Researcher: Which surface does this nanobody cover on its target, the Activator of Hsp90 ATPase homologue 1/2-like C-terminal domain-containing protein from Flavobacteriales?

Target sequence: MKTRNLIQELYFNVDPYVFYTALLTKKEHELFTGSEANISDALNTEFSAYSNYIKGRNVLLDPGKLIVQEWRAVEEHWPDYHYSTVQFKLKKLDNGTHLTFIHKGIPELYFESISNGWNDYYWEPLKKYFNRLAAQ

Starting nanobody: QVQLQESGGGLVQAGGSLRLSCAASGSSVSDYMMGWYRQAPGKLRELVAAIFSSGSTVYADSVKGRFTISRDNAKNTVYLQMNSLKAEDTAVYYCNAKLQLGWRSTDYWGQGTQVTVSS

Co-folded model of the target and the binder:
Amino acid sequence: MKTRNLIQELYFNVDPYVFYTALLTKKEHELFTGSEANISDALNTEFSAYSNYIKGRNVLLDPGKLIVQEWRAVEEHWPDYHYSTVQFKLKKLDNGTHLTFIHKGIPELYFESISNGWNDYYWEPLKKYFNRLAAQ
Amino acid sequence: QVQLQESGGGLVQAGGSLRLSCAASGSSVSDYMMGWYRQAPGKLRELVAAIFSSGSTVYADSVKGRFTISRDNAKNTVYLQMNSLKAEDTAVYYCNAKLQLGWRSTDYWGQGTQVTVSS
Repeated sequence: MKTRNLIQELYFNVDPYVFYTALLTKKEHELFTGSEANISDALNTEFSAYSNYIKGRNVLLDPGKLIVQEWRAVEEHWPDYHYSTVQFKLKKLDNGTHLTFIHKGIPELYFESISNGWNDYYWEPLKKYFNRLAAQ
Repeated sequence: QVQLQESGGGLVQAGGSLRLSCAASGSSVSDYMMGWYRQAPGKLRELVAAIFSSGSTVYADSVKGRFTISRDNAKNTVYLQMNSLKAEDTAVYYCNAKLQLGWRSTDYWGQGTQVTVSS
């Protein structure tokens, strides 16, 4: 099966620990996505997001610095045995977070959908969520 | 498919309580993420509370501890109990049913009900 890798660089106006916690706290994840998630900040735990469209496992966690997960979407032609890998590398930059996001092993058939999906269903919702937090 | 009708809005004094109801027809509320959203003039619509098909709930920080979402499957109705109301809670409140399909969702909306909190 052919796969492709994705790298994105982003900036968010929150401390790296705030970003880290938003991604790994069930209720925060549900607030910014508007969809059910079952996720925690525990190592070697399985997670789901977007009402079980996304499934994975936390593989390596360094609070406020690094999240590494096995990751898949539930799609007809995504093989049941295949997990891609995502890394969220977080660095403090000014008063916010510089994110280096790396997604390796995306099935080629779904690459454009997944690439656009990270922007539309994670990065933009997170920016809106963090703006709402700042206004409170 | 699913049709939603809100009721229970109105004028209330700060510190008071209201209970909003969302009656559904055409499908069972237990098959959807059911949510309450609100929109104040000049602002974007925001999620207030949701109850997922699993029964798990989520609340916006601004209402946590004051509002409670609940679901009665026998009556096919979702409720929002709003206590300790504040002026900033003034908005049109909308019931929403969401069905997730991949990244995308299909949203069904009620007509909205006005909540006005006076001091």

Modeller: It covers a helix and loop from target K27 to E36, and an aromatic-rich patch including target Y50, Y53, W71, Y121 and Y122. All structures and outcomes here are computed predictions, not measurements. Numbering runs sequentially along each chain, without an antibody scheme.

Researcher: What do the binder substitutions S28D, K98R and T106R do together?

Modeller: K98 in CDR3 grazes target G34, while S28 in CDR1 and T106 in CDR3 have no lasting contact. The modelled interaction gets stronger, and this design becomes the baseline. R98 hydrogen-bonds to the backbone of target G34. Arginine's extra hydrogen-bond donors may explain the gain, but no substitution is isolated.

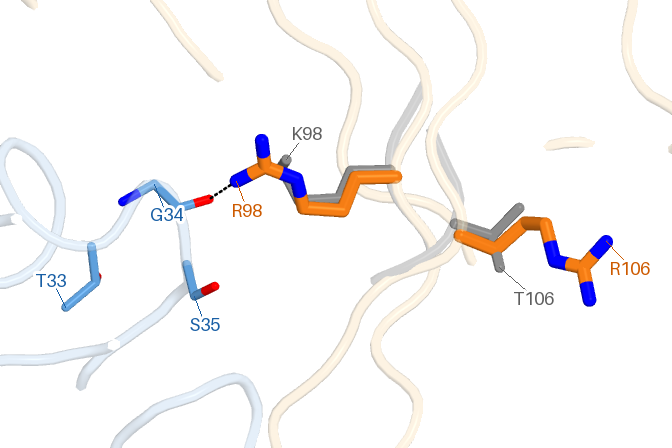
K98R and T106R with target T33, G34 and S35, showing old side chains in gray, new ones in orange and target residues in blue. Each close-up shows one of several predicted models, with close polar atoms joined by dashes; the text goes by what most predictions agree on, which may be fewer bonds.

Researcher: What about F52T, S56Y and W103D?

Modeller: In CDR2, F52 rests against target E30, S35 and E36, and S56 skims target K26, K27 and E36. W103 in CDR3 nestles into the aromatic patch and hydrogen-bonds to the backbone of target S113. The modelled interaction becomes much weaker, with no reliable placement of the binder. Losing two aromatic side chains and putting a charge against a hydrophobic patch are plausible causes.

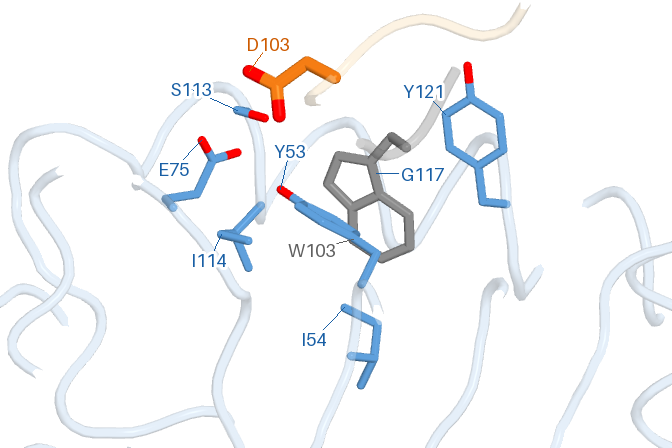
W103D laid onto the earlier design's pose, with target Y53, I54, I114 and Y121.

Researcher: And Q100L alone?

Modeller: Q100 in CDR3 hydrogen-bonds to target S35 and lies against target Y50 and S51. Leucine greatly weakens the modelled interaction, leaving the binder's position uncertain. Its side chain cannot form that hydrogen bond, which probably matters.

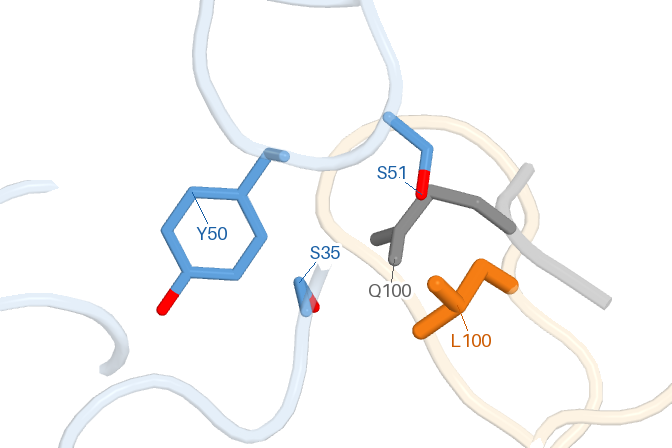
Q100L with target S35, Y50 and S51.

Researcher: How does G102V fare?

Modeller: G102 in CDR3 only brushes target Y53. This design has a far weaker modelled interaction and no dependable binding arrangement. So light a contact explains little; the loop may need glycine's backbone freedom.

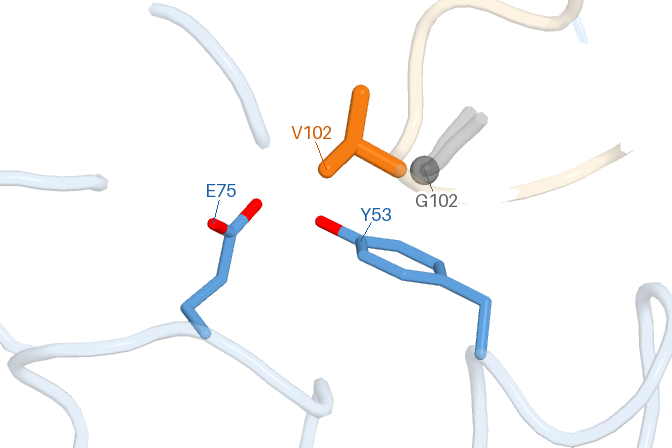
G102V with target Y53 and E75.

Researcher: What happens with V29L?

Modeller: V29 in CDR1 makes no persistent contact with the target. The modelled interaction strengthens, so L29 joins the baseline. Leucine has no regular target partner either, and the contacts do not explain the gain.

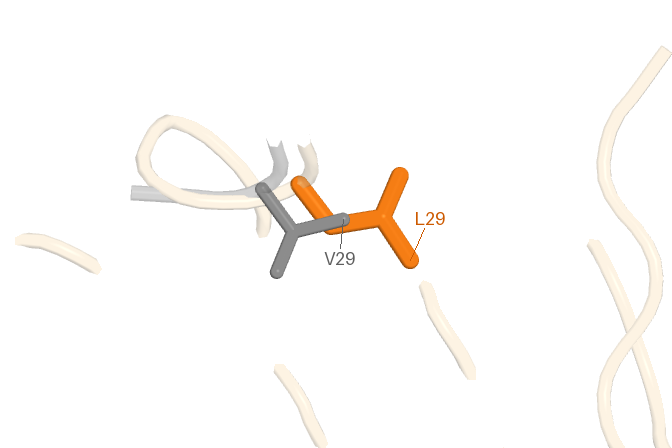
V29L, with no target residue close enough to draw.

Researcher: Suppose F52R, Y59L and W103F come together?

Modeller: F52 lies on target E30, S35 and E36, Y59 in CDR2 grazes target L31, and W103 occupies the aromatic patch. The result is a much weaker modelled interaction, and the binder cannot be placed reliably. Phenylalanine is smaller than tryptophan and lacks the ring NH to bond with target S113, but either other substitution could also be responsible.

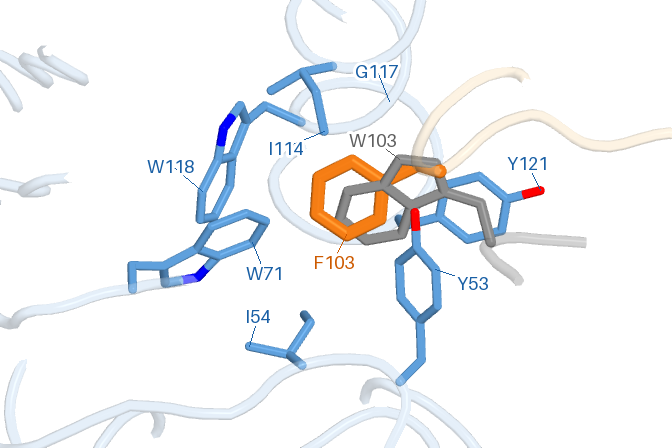
W103F with target Y53, I54, W71, W118 and Y121.

Researcher: What does M33D do?

Modeller: In the baseline, M33 in CDR1 makes only light contact with target G34. The modelled interaction gets much stronger, and D33 is carried forward. It brushes target S51, while binder R98 gains a hydrogen bond to the backbone of target T33. Target K27 loses a backbone hydrogen bond with binder T57 and now sits near the like charge of binder K64. A short polar residue may let the binder settle better against the target loop.

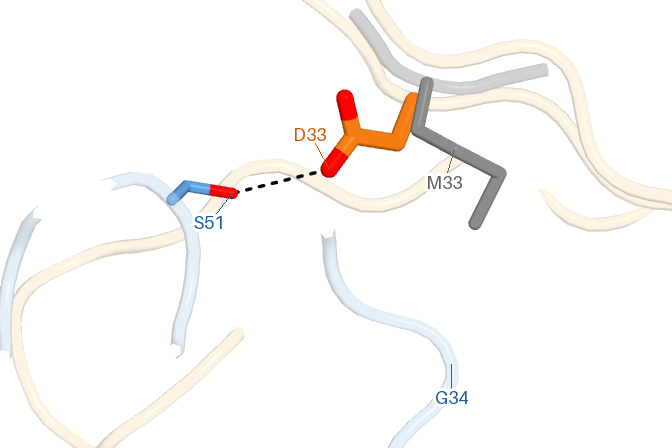
M33D with target G34 and S51.

Researcher: And S54N, V58Y and R98W combined?

Modeller: In CDR2, S54 hydrogen-bonds to target E36, and V58 sits against target K27, E30 and L31. R98 bonds to the backbone of target T33. The modelled interaction weakens sharply, with no trustworthy placement. Two bulky rings may crowd the interface while hydrogen bonds are disturbed, though the effects cannot be separated.

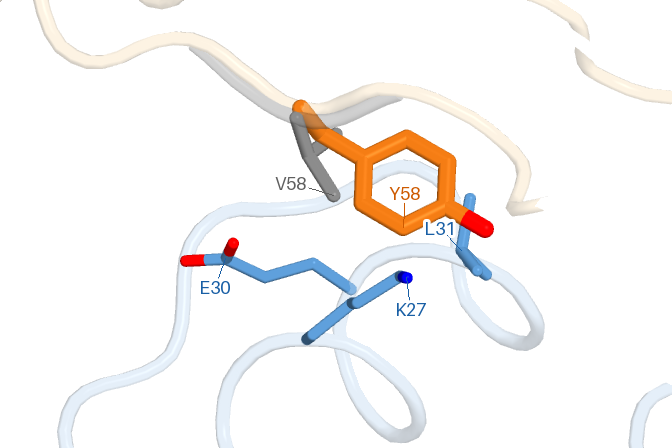
V58Y laid onto the earlier design's pose, with target K27, E30 and L31.

Researcher: What about F52Q by itself?

Modeller: It replaces the ring covering target E30, S35 and E36, and the modelled interaction is far weaker. The binder shifts, leaving Q52 just touching target N52. Binder R98 gains a salt bridge to target E36 and binder Q100 finds new contacts, but binder L47, S54 and V58 lose their holds on target L31, E36 and K27, respectively. The ring appears to keep CDR2 seated.

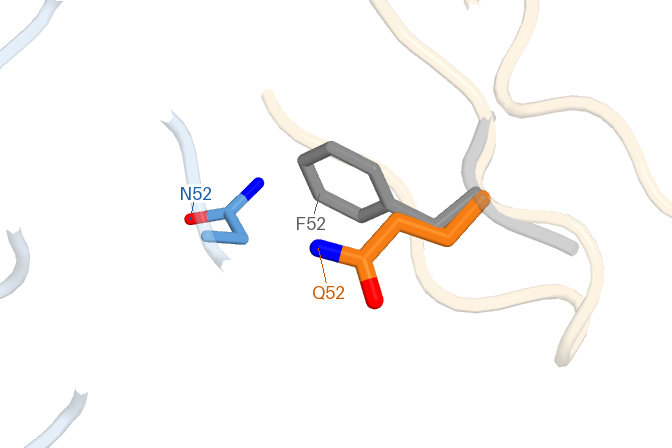
F52Q with target N52, the old binder laid onto the new pose.

Researcher: How does R98Y compare with the baseline?

Modeller: R98 donates a hydrogen bond to the backbone of target T33. With tyrosine, the modelled interaction gets much weaker. Y98 merely skims target G34, S35, Y50 and Y121, and binder Q100 loses its contacts with target S35 and S51. New backbone hydrogen bonds with target Y121 and R132 apparently cannot replace that polar network.

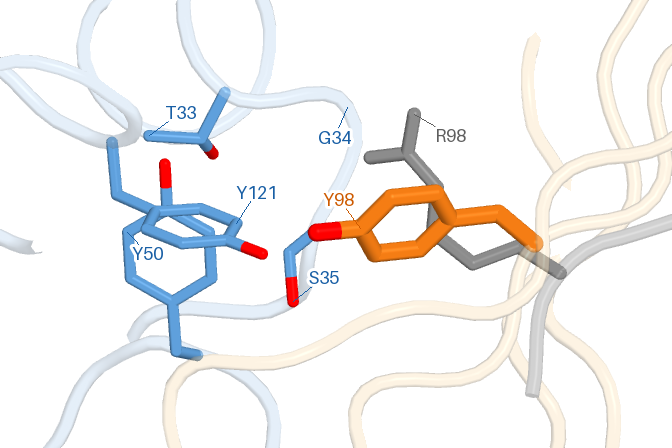
R98Y with target T33, G34, S35, Y50 and Y121.

Researcher: And D28T?

Modeller: D28 has no stable partner on the target. The modelled interaction is about the same, and the baseline keeps D28. Threonine has no such partner either, suggesting that the charge here matters little.

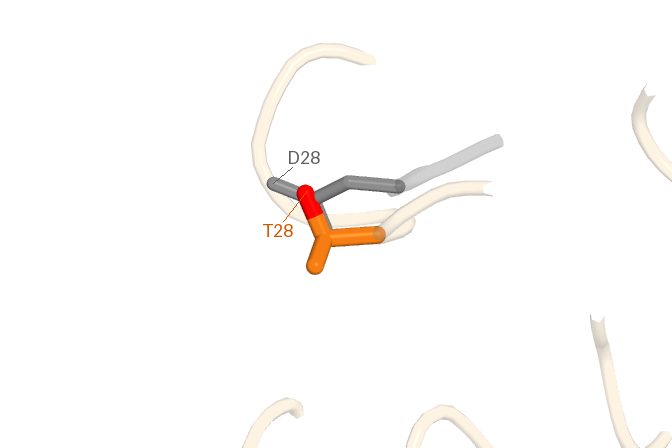
D28T, with no target residue near enough to draw.

Researcher: What comes of F52Y, Y59Q and R98N?

Modeller: F52 covers target E30, S35 and E36, Y59 brushes target K27 and L31, and R98 bonds to target T33. Together the substitutions make the modelled interaction far weaker, with no clear binding position. Asparagine may be too short to reach the target backbone, and tyrosine's hydroxyl may not fit, but neither is tested alone.

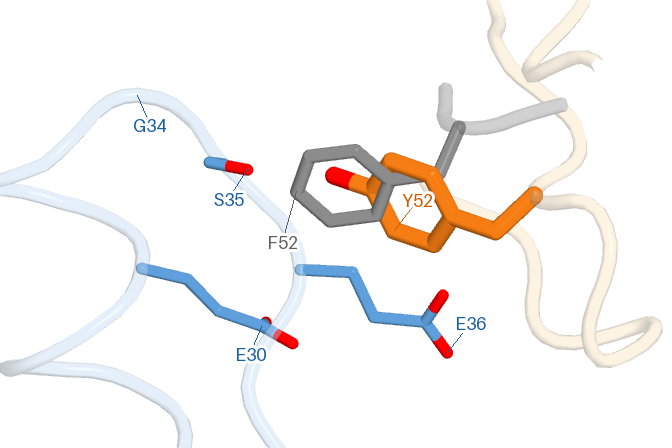
F52Y with target E30, G34, S35 and E36.

Researcher: What does G102V do now that the baseline carries L29 and D33?

Modeller: G102 still grazes target Y53. The modelled interaction gets weaker. V102 lightly touches target Y53 and E75, and binder W103 loses contact with target Y50, although hydrogen bonds to target S35 and R132 appear elsewhere. Valine may distort the loop that positions the tryptophan, which would fit both designs carrying it.

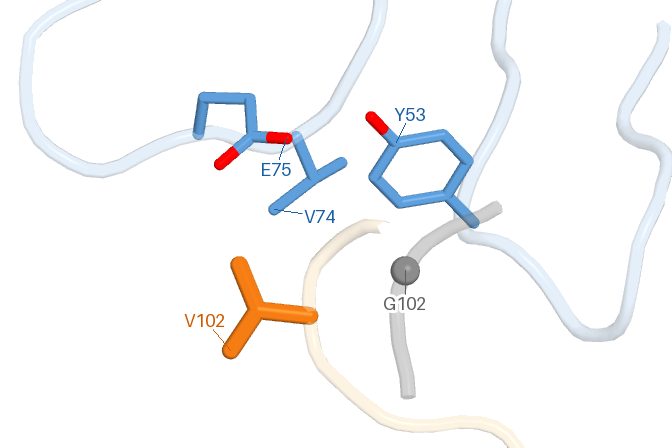
G102V with target Y53, V74 and E75.

Researcher: What about D33E?

Modeller: D33 just reaches target S51. Lengthening it weakens the modelled interaction. Although binder R98 gains a hydrogen bond to target S35, E33 brings its negative charge close to target E36, so repulsion is a likely cause.

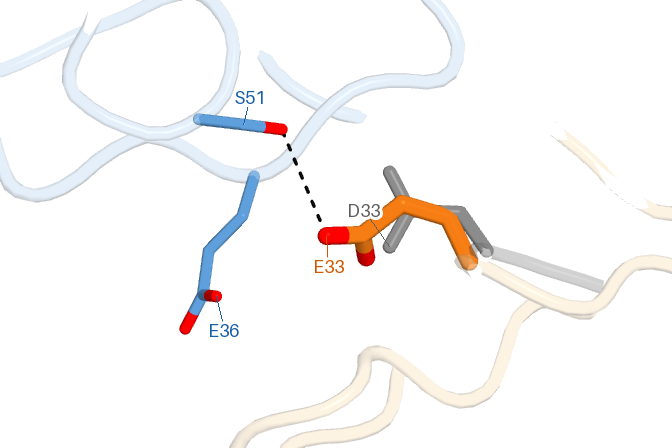
D33E with target E36 and S51.

Researcher: And D33S?

Modeller: Starting from the same light contact with target S51, the modelled interaction holds roughly steady, and D33 stays. S33 makes no lasting target contact, so being small and polar seems to count for more here than being charged.

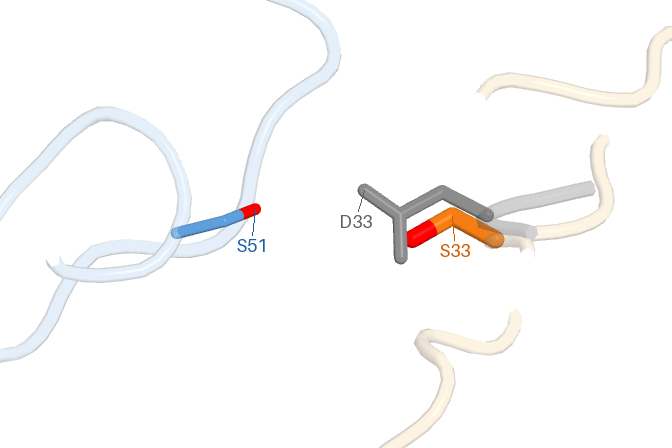
D33S with target S51.

Researcher: How does F52L turn out?

Modeller: Leucine replaces the ring lying on target E30, S35 and E36. A much weaker modelled interaction follows. The binder shifts, L52 grazes target N52 and K55, and binder L47, S54 and V58 lose the same contacts as with glutamine. Hydrophobicity alone seems insufficient; the flat ring's shape probably matters.

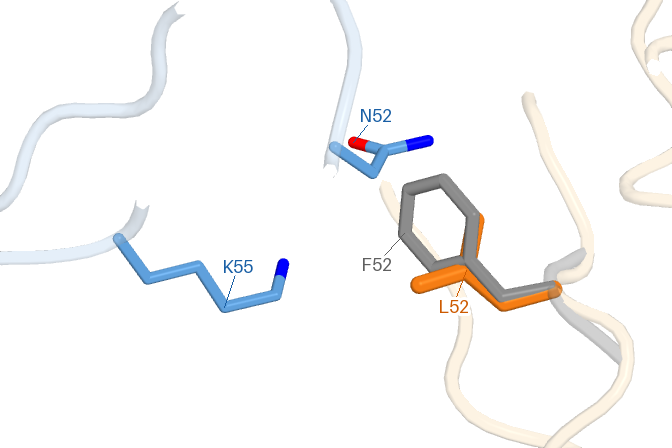
F52L with target N52 and K55, the old binder laid onto the new pose.

Researcher: What is the effect of S56K?

Modeller: S56 lightly touches target K26 and E36. The modelled interaction is essentially unchanged, so serine remains. K56 only skims target E36 and N38, forming no salt bridge, which suggests a tolerant position at the rim.

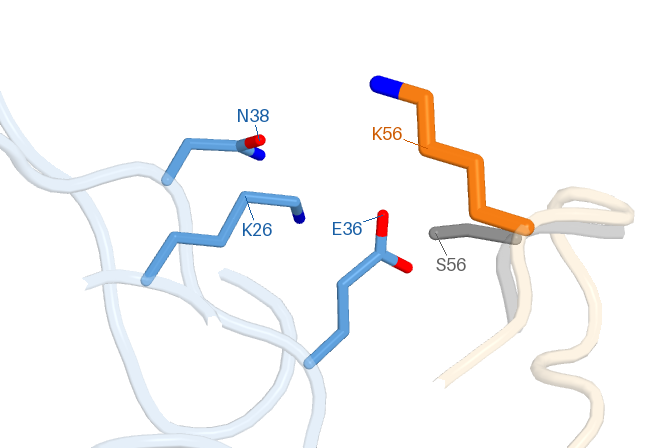
S56K with target K26, E36 and N38.

Researcher: And D33V?

Modeller: D33 brushes target S51, and with valine the modelled interaction becomes far weaker. V33 grazes target G34, as methionine does. These faint contacts explain little, but both nonpolar residues fare poorly, consistent with a preference for a short polar side chain.

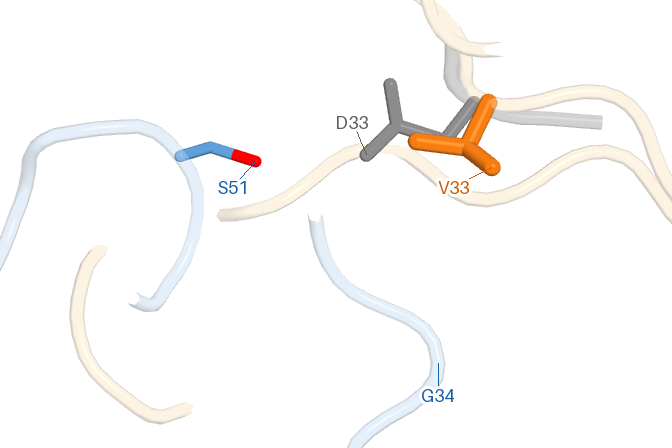
D33V with target G34 and S51.

Researcher: Which design is best overall?

Modeller: The one carrying S28D, V29L, M33D, K98R and T106R. Its modelled interaction is much stronger than the starting nanobody's, and its interface is predicted with confidence.

Final sequence: QVQLQESGGGLVQAGGSLRLSCAASGSDLSDYDMGWYRQAPGKLRELVAAIFSSGSTVYADSVKGRFTISRDNAKNTVYLQMNSLKAEDTAVYYCNARLQLGWRSRDYWGQGTQVTVSS

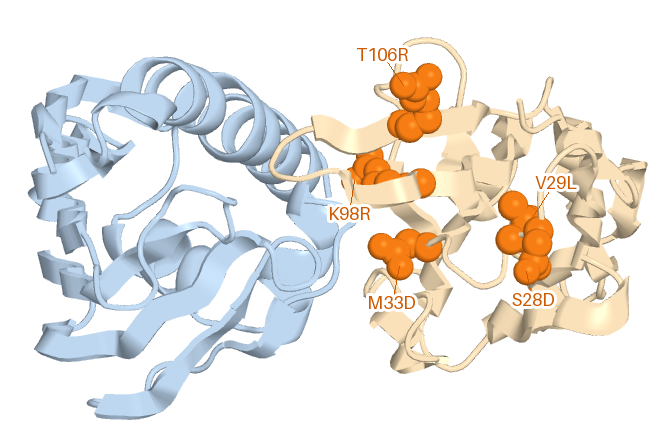
The final complex, with the target pale blue, the binder pale orange and side chains that differ from the start as orange spheres.

Researcher: What does this target want from a binder?

Modeller: The predictions favor phenylalanine at binder position 52, lying across target E30, S35 and E36. In CDR3, they favor R98 and Q100 for hydrogen bonds to target T33 and S35, and glycine at 102. Binder position 33 is best short and polar, either aspartate or serine, and leucine is preferred to valine at 29 for unclear reasons.

Binder W103 fills the aromatic patch, S54 bonds to target E36, and V58 rests on the target helix. They look worth keeping, though they are only ever replaced alongside other residues. Framework E46, L47 and D61 add contacts with target R132, L31 and K27, respectively, whose importance is untested.

The predictions disfavor glutamine or leucine at binder position 52, tyrosine at 98, leucine at 100, valine at 102, and either a nonpolar residue or the longer glutamate at 33. Binder positions 28 and 56 appear to leave room for variation.